# Fitting an antibody to a family 2 glycosyl transferase

A lysine sits where a loop runs into a β-strand, just ahead of a tyrosine. It marks our site on glycosyl transferase family 2 from Acetivibrio thermocellus, whose sequence here may be a single domain. The binder is an antibody Fv. Every structure and outcome below is computed, and nothing comes from a binding measurement.

Target: MYDKPLVSVIIPTFNREKLLPKTIDSVINQTYENWELLIVDDKSTDDTKKVVMDYAKKDNRIKYLLNNGNKGPGAARNFGINNCNGKYIAFLDSDDQWLKNH

Starting design: VH: QVQLLESGGKLVKPGGSLRLSCAASGFTFSNHFMIWIRQAPGKGLEWISYITSKGGRIIYADSLMGRFTISRDNAKNSLYLQMNSLRTEDTAVYYCARQEFVDIGAGELYLVISHWGQGTLVTVSS VL: DIVMTQSPLSLPVTPGEPASISCRSSQSLLHEDIGNLLEWYLQKPGQSPQLLIYLVSNRFSGVPDRFSGSGSGTDFTLKISRVEAEDAGVYYCMQSLEYPETFGGGTKVEIK

In silico complex, binder last:
Amino acid sequence: MYDKPLVSVIIPTFNREKLLPKTIDSVINQTYENWELLIVDDKSTDDTKKVVMDYAKKDNRIKYLLNNGNKGPGAARNFGINNCNGKYIAFLDSDDQWLKNH
Amino acid sequence: QVQLLESGGKLVKPGGSLRLSCAASGFTFSNHFMIWIRQAPGKGLEWISYITSKGGRIIYADSLMGRFTISRDNAKNSLYLQMNSLRTEDTAVYYCARQEFVDIGAGELYLVISHWGQGTLVTVSS
Amino acid sequence: DIVMTQSPLSLPVTPGEPASISCRSSQSLLHEDIGNLLEWYLQKPGQSPQLLIYLVSNRFSGVPDRFSGSGSGTDFTLKISRVEAEDAGVYYCMQSLEYPETFGGGTKVEIK
């Protein structure tokens, strides 16, 4: 029995405590199950971290990363790329949704 | 420029052990997945194992039956393959290779094997 | 393991003429999110392999446009529109849909 390819979904985020739950739920509801979700927080000042950590407690495929480097969505994406484990990377905006079958 | 140099290949008796090393330079080693691939003399290519940039995921070919261990030391820019319980069918040139993500459009990246070292010969014979 | 079968095993080619190499997989290589996970490599005499094409038809950086790939599902083809002396070597297809990733047996292209 062989593993299917791991997909890394990277969400760069900044101050998205209200929008992020819908986006995370869309990834959880994917039919493809072999994924990891990296939420790369670009130094948010709202409850973004708390929202993500609440999800990560319930699903170990969901991970919170703090971007300690340069600010901006490009730097946050690079931080996610450099810390992912997937063979394939998909980026998802923090206010966007994956369709059920991608 | 990307350089990968394997070392440690030599003649070993069946049942023996051997550790291969791969020295990397010319790129940020800790940002790249690495892979071992072997080629028996006069034969084709065989995938062995890969390790992610930070070591968070490691996969082996089932045919190795737990005899080989891949590891990396990002501080030393080095990749390793520990080979135990060696058999004559393990005789091969062993390549280390760098993987990298290429842009495939629509905000998506795909992992390819982009650069290969020169290889090191392991001979398993009585 | 997914078995990759190449044909022909040996392909003598006159310089300037086209070449075509077939690769078949024991099961579909189609990934619903990514596409067909098929790569081509060239190992020139005395050298380590080099990547030519990824995801069936995408040329890797520095690969001449005389190389092209096509196919889907279980049947894939690498074409060289006008073979040059430097194209001699063994060509391998590889599937990356499942671990272990597996290679075809190789096609030796010889310039005659």

Binder residues carry HC or LC for the heavy or light chain, and residues without a prefix belong to the target. Numbering is sequential along each chain, not an antibody scheme.

At the start, CDR-H3 lies along the target from K87 to F91, pairing backbone to backbone. CDR-H1 and CDR-H2 meet the region around N82 and N85, while the light chain reaches P5, K87, Y88 and H102. Each variant is built on the running best and compared with it.

## 1. HC T52H + HC L109D

Problem: HC T52 in CDR-H2 hydrogen-bonds to N85. HC L109 in CDR-H3 rests against I81, I89 and F91 and pairs with the I89 backbone. Should this pair of mutations be avoided?

Solution: Yes, predicted binding drops sharply, and the starting design stays. The variant cannot be placed reliably on the target. A carboxylate in a hydrophobic patch is a likely cost, but the bulkier histidine may also contribute.

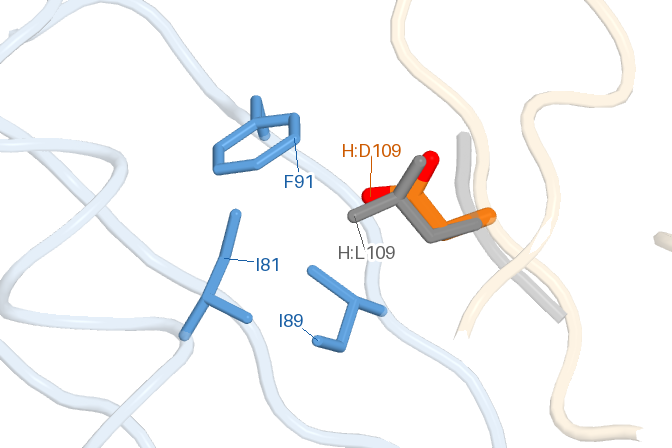
HC L109D is laid onto the earlier pose near I81, I89 and F91, with the old side chain gray, the new one orange and target residues blue. Dashes in these pictures mark polar contacts in a single prediction; some don't hold up in repeat predictions, and the text doesn't count them.

## 2. HC G107D

Problem: HC G107 in CDR-H3 makes a backbone hydrogen bond with F91. Briefly, what does HC G107D do to binding?

Solution: It improves predicted binding and joins the running best. The aspartate keeps the backbone bond, leans against F91 and forms a salt bridge with R77. The gain probably comes from reaching a positive charge that glycine leaves unused.

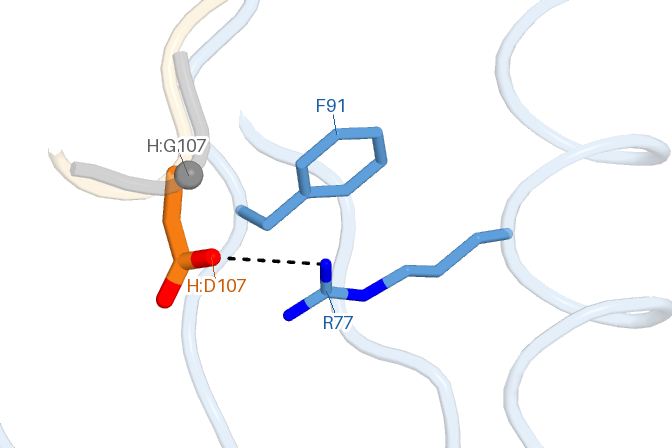
HC G107D is shown with R77 and F91.

## 3. LC D33L

Problem: LC D33 in CDR-L1 lies against H102. Evaluate the effect of LC D33L on affinity.

Solution: Predicted affinity increases, and the mutation is carried forward. The leucine settles against Y32 and W98, while LC H31 gains a hydrogen bond to Y32 and LC E32 also contacts it. These aromatic rings seem to suit a nonpolar partner better than a charged one.

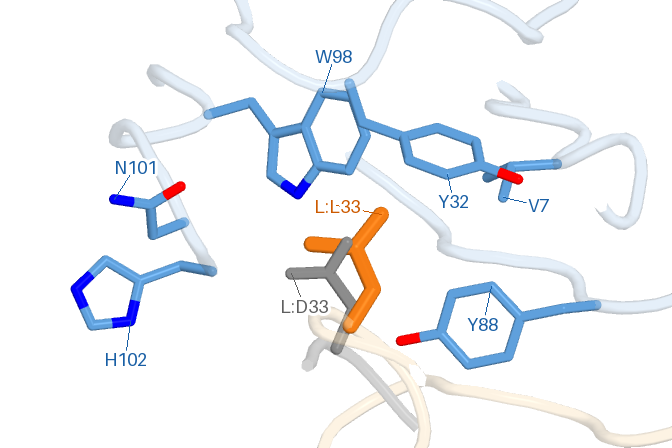
LC D33L is shown among V7, Y32, Y88, W98 and H102.

## 4. HC D107G

Problem: HC D107 bridges to R77 and meets F91 through both packing and a backbone bond. Is the HC D107G variant a stronger binder than the running best?

Solution: No, it is predicted to be weaker, so the aspartate stays. Glycine only grazes I89 and F91, and HC F101 loses contact with I81. This reversal supports the idea that the aspartate helps anchor the loop.

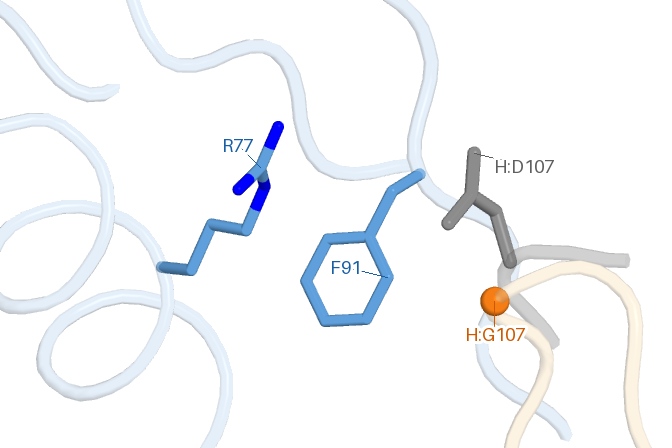
HC D107G is shown beside R77 and F91.

## 5. HC F101L + LC E98D

Problem: HC F101 in CDR-H3 covers I81, C84 and I89, while LC E98 in CDR-L3 just brushes D3. Do these mutations improve or worsen binding?

Solution: They worsen it in the prediction, and neither is kept. Leucine retains only I89, and the aspartate stays marginal near D3 and K4. The heavy chain loses its contacts with N82, although new ones appear at Y2 and K87. Poorer hydrophobic coverage is a plausible cause, but neither mutation is tested alone.

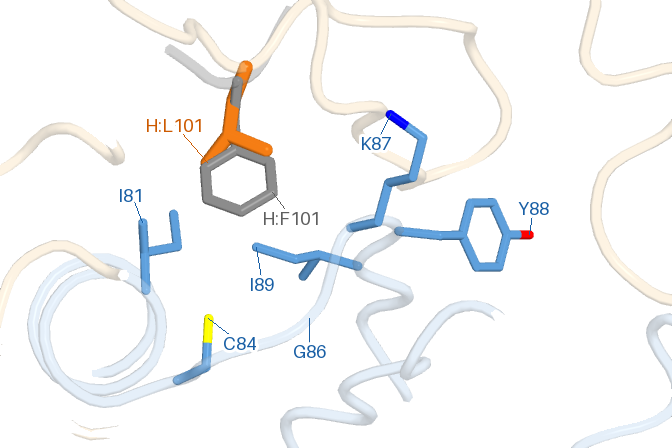
HC F101L is shown with I81, C84, I89 and neighboring target residues.

## 6. LC S96G

Problem: LC S96 in CDR-L3 makes only faint contact with P5 and K87. Should LC S96G be avoided?

Solution: No, it boosts predicted binding and enters the running best. Glycine touches the same residues just as lightly, so the contacts do not explain the gain. Extra room or backbone freedom may help the loop settle.

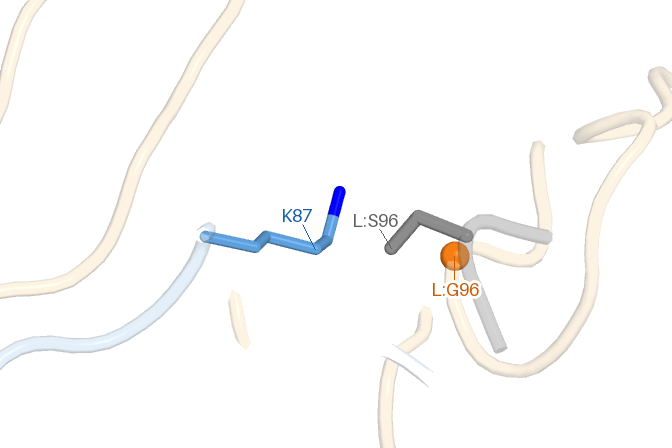
LC S96G is shown near K87.

## 7. LC E98Q

Problem: LC E98 sits at the fringe of the interface, grazing D3. In short, how does LC E98Q affect binding?

Solution: It has essentially no predicted effect, and glutamate stays. Glutamine grazes D3 too. Removing a negative charge near an aspartate might seem useful, but the contact is probably too weak to matter.

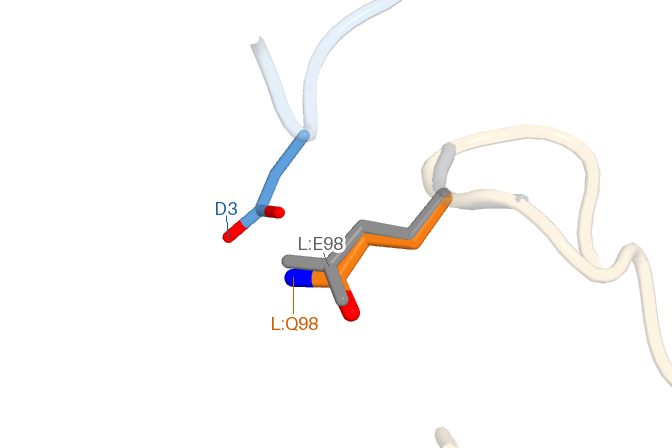
LC E98Q is shown near D3.

## 8. LC L97Y

Problem: LC L97 in CDR-L3 skims D3, K4 and P5. Evaluate the effect of LC L97Y on affinity.

Solution: There is no discernible change in predicted affinity, so leucine remains. Tyrosine does gain a hydrogen bond to K4. A bond at the edge of an interface may do little more than replace one with water.

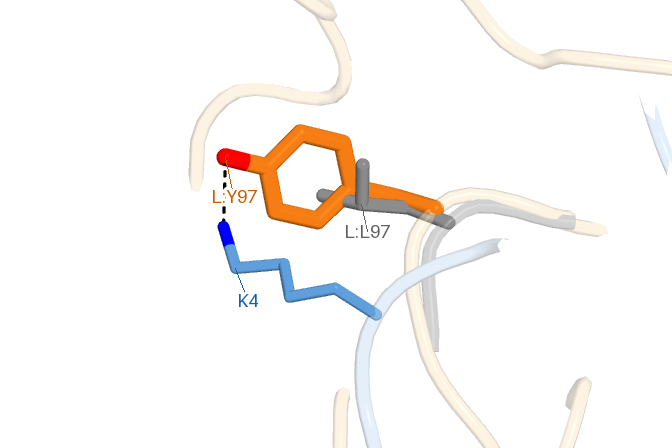
LC L97Y is shown with K4.

## 9. HC Y110F

Problem: HC Y110 in CDR-H3 lies against K87. Does HC Y110F give a stronger binder than the running best?

Solution: No, the two are predicted to be about equivalent, and tyrosine is retained. Phenylalanine keeps the K87 contact, and the LC G96 backbone gains a hydrogen bond to that lysine. The six-membered ring appears sufficient without its hydroxyl.

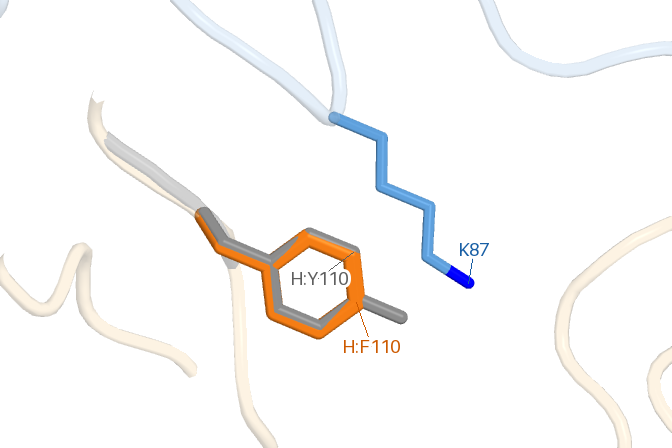
HC Y110F is shown against K87.

## 10. HC A106P + HC L111R

Problem: In CDR-H3, HC A106 has no lasting target contact, while HC L111 touches K87 and pairs with its backbone. Can you tell whether these mutations improve or worsen binding?

Solution: They improve predicted binding, and both are carried forward. Arginine preserves the K87 contacts and adds a hydrogen bond to the G86 backbone, while proline stays clear of the target. LC L33 gains V7 and LC Y99 gains contact with D3, but CDR-H2 loses its hydrogen bonds to N82 and N85, and HC F33 leaves G86. The new bond, a stiffer loop or both could be responsible.

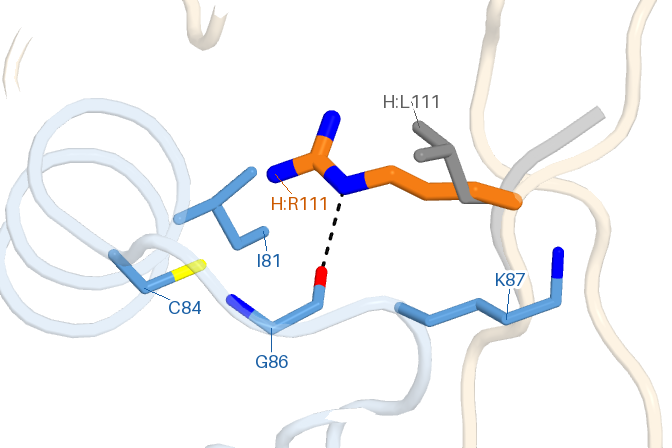
HC L111R is shown with I81, C84, G86 and K87.

## 11. LC E98Q + LC E101R

Problem: In the running best, LC E98 now forms a salt bridge with K4. LC E101, also in CDR-L3, forms one with K87. Should these mutations be avoided?

Solution: Yes, predicted binding falls steeply, and both glutamates stay. Glutamine merely brushes D3, LC Y99 loses its hold on D3, and arginine puts a positive charge beside K87. Repulsion is a likely culprit, even though LC E39 picks up a salt bridge to that lysine.

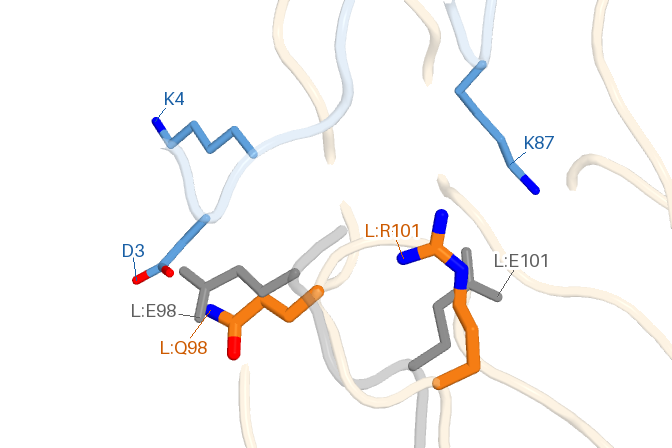
LC E98Q + LC E101R is shown with D3, K4 and K87.

## 12. LC I34F

Problem: LC I34 in CDR-L1 rests on Y88. Briefly, what does LC I34F mean for binding?

Solution: It greatly impairs predicted binding and is discarded. Phenylalanine touches V7 as well as Y88, and HC Y110 and LC L37 also meet Y88. However, HC I104 and HC E108 lose that tyrosine, including the hydrogen bond from HC E108. The ring seems to disturb a close fit shared by both chains.

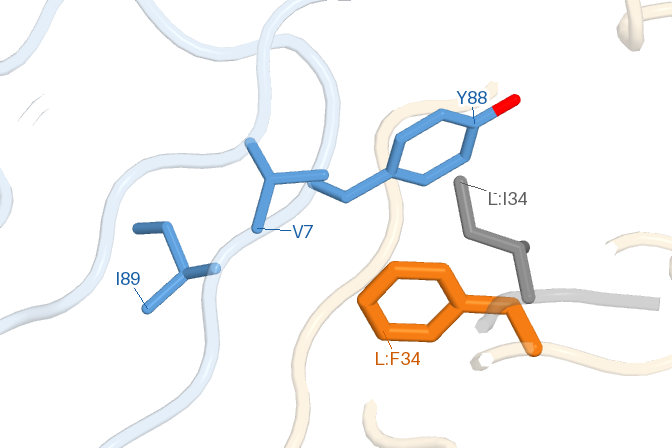
LC I34F is shown with V7, Y88 and I89.

## 13. LC I34L + LC G96S

Problem: LC I34 contacts Y88, and LC G96 lies lightly against P5 and K87. Evaluate the effect of these mutations on affinity.

Solution: Predicted affinity decreases greatly, so the running best stands. Both new residues keep their predecessors' contacts. Elsewhere, CDR-L1 loses P5 and V7 and HC D107 stops resting against F91, while CDR-H2 regains contacts with N85 and L6. Serine undoes an earlier gain, and leucine's different branching may add to the loss, but their shares cannot be separated.

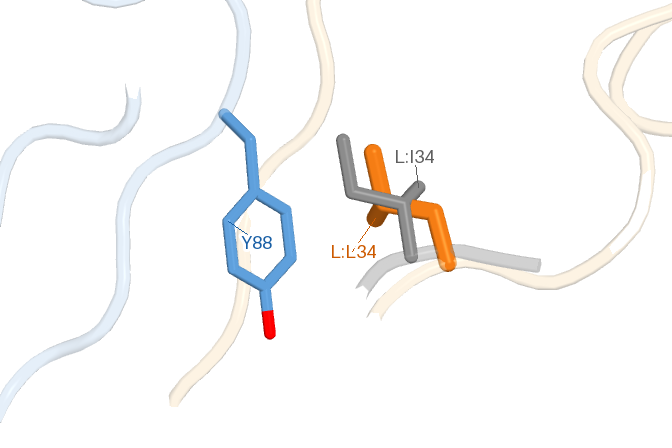
LC I34L is shown against Y88.

## 14. LC E98Q

Problem: Unlike in variant 7, LC E98 starts from a salt bridge with K4. Is the LC E98Q variant a stronger binder than the running best?

Solution: No, it is predicted to be about equal, and glutamate remains. Glutamine gives up the bridge and leans on Y2. The K4 bridge therefore looks dispensable, which points to LC E101R as the main cause of the loss in variant 11.

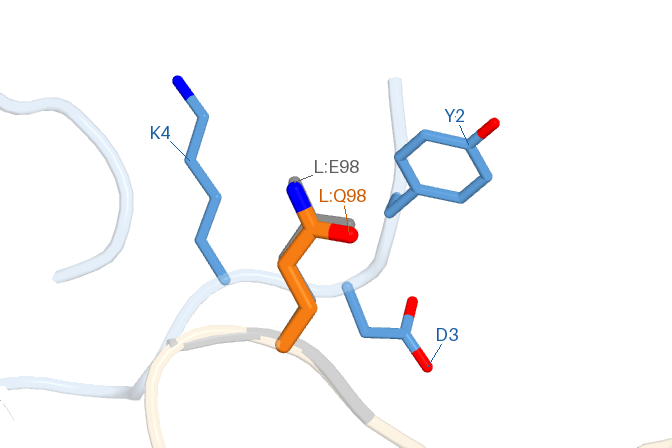
LC E98Q is shown with Y2, D3 and K4.

## 15. HC L109I

Problem: HC L109 nestles against I81, I89 and F91 and bonds to the I89 backbone. Does HC L109I improve or worsen binding?

Solution: It worsens predicted binding by a large margin, and leucine stays. Isoleucine keeps all those contacts, with only peripheral shifts at N85, L6 and D3, so the contacts do not explain the loss. Branching nearer the backbone may spoil the fit. Together with variant 1, this suggests that both shape and hydrophobicity matter here.

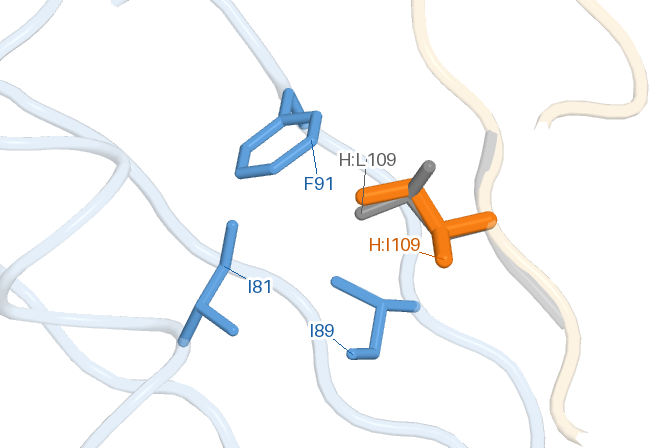
HC L109I is shown with I81, I89 and F91.

## 16. HC Y110W

Problem: HC Y110 rests its ring against K87. Should HC Y110W be avoided?

Solution: Yes, predicted binding drops heavily, and tyrosine stays. Tryptophan reaches Y88 as well as K87, and the heavy chain gains contacts at G86 and L6, but LC L33 loses V7. Since phenylalanine is tolerated, the larger ring probably crowds this position.

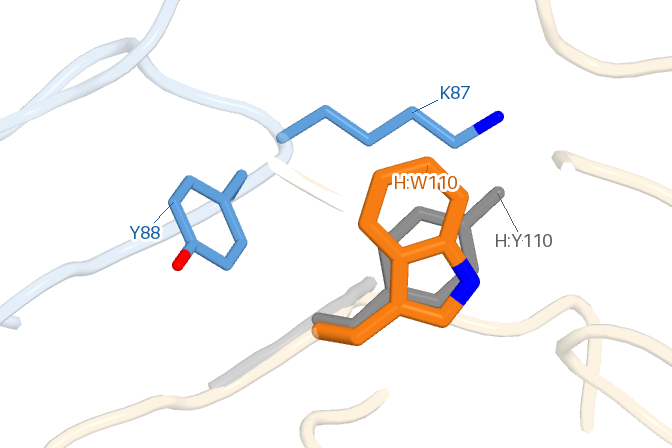
HC Y110W is shown with K87 and Y88.

## 17. HC R57S + LC G96D

Problem: HC R57 in CDR-H2 skirts K4, L6 and N34, while LC G96 grazes P5 and K87. In brief, what do these mutations do to binding?

Solution: They impair predicted binding, and neither is kept. Serine makes no steady contact. Aspartate presses against K87 and forms a salt bridge with it, but LC Y99 loses both its backbone bond and its packing with D3. A side chain at LC 96 may unsettle CDR-L3, consistent with the serine variants, although losing the arginine could also matter.

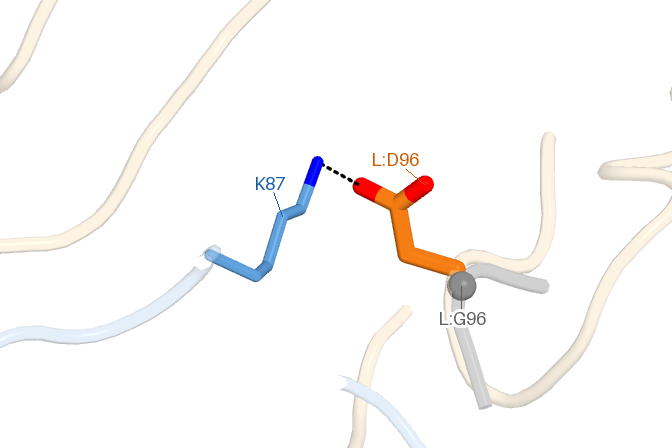
LC G96D is shown beside K87.

## The overall best

Variant 10 is the overall best, carrying HC A106P + HC G107D + HC L111R + LC D33L + LC S96G. It is predicted to bind far better than the starting design, and its interface is modelled with confidence.

Final design: VH: QVQLLESGGKLVKPGGSLRLSCAASGFTFSNHFMIWIRQAPGKGLEWISYITSKGGRIIYADSLMGRFTISRDNAKNSLYLQMNSLRTEDTAVYYCARQEFVDIGPDELYRVISHWGQGTLVTVSS VL: DIVMTQSPLSLPVTPGEPASISCRSSQSLLHELIGNLLEWYLQKPGQSPQLLIYLVSNRFSGVPDRFSGSGSGTDFTLKISRVEAEDAGVYYCMQGLEYPETFGGGTKVEIK

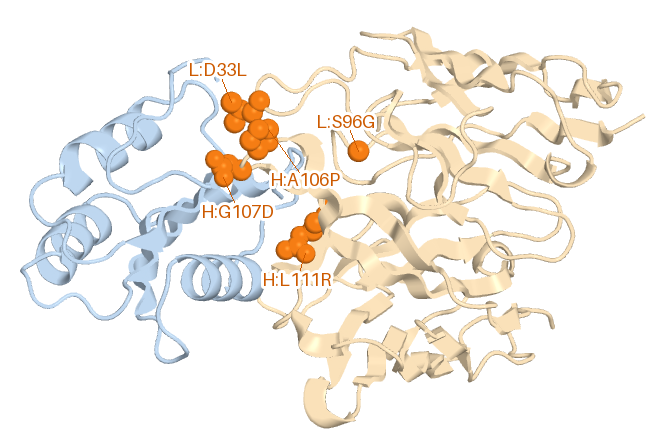
The final complex is shown with the target pale blue, the binder pale orange and the side chains that differ from the start as orange spheres.

## What this target wants

The predictions favor a CDR-H3 that pairs with the backbone of K87, I89 and F91 and covers the hydrophobic patch around I81. That means leucine at HC 109, probably phenylalanine at HC 101, and aspartate at HC 107 to meet R77. Proline at HC 106 and arginine at HC 111 are favored as a pair.

Around K87, they favor glutamate at LC 101, tyrosine or phenylalanine at HC 110, and glycine at LC 96. Y88 is best served by isoleucine at LC 34, alongside HC I104 and HC E108. Leucine at LC 33 suits the surface formed by V7, Y32 and W98. The substitutions tested alone at LC 97 and LC 98 make little predicted difference.

The predictions argue against a positive charge at LC 101, oversized rings at LC 34 or HC 110, and even a swap to isoleucine at HC 109. Near K87 and Y88, preserving the existing fit appears to matter more than adding contacts.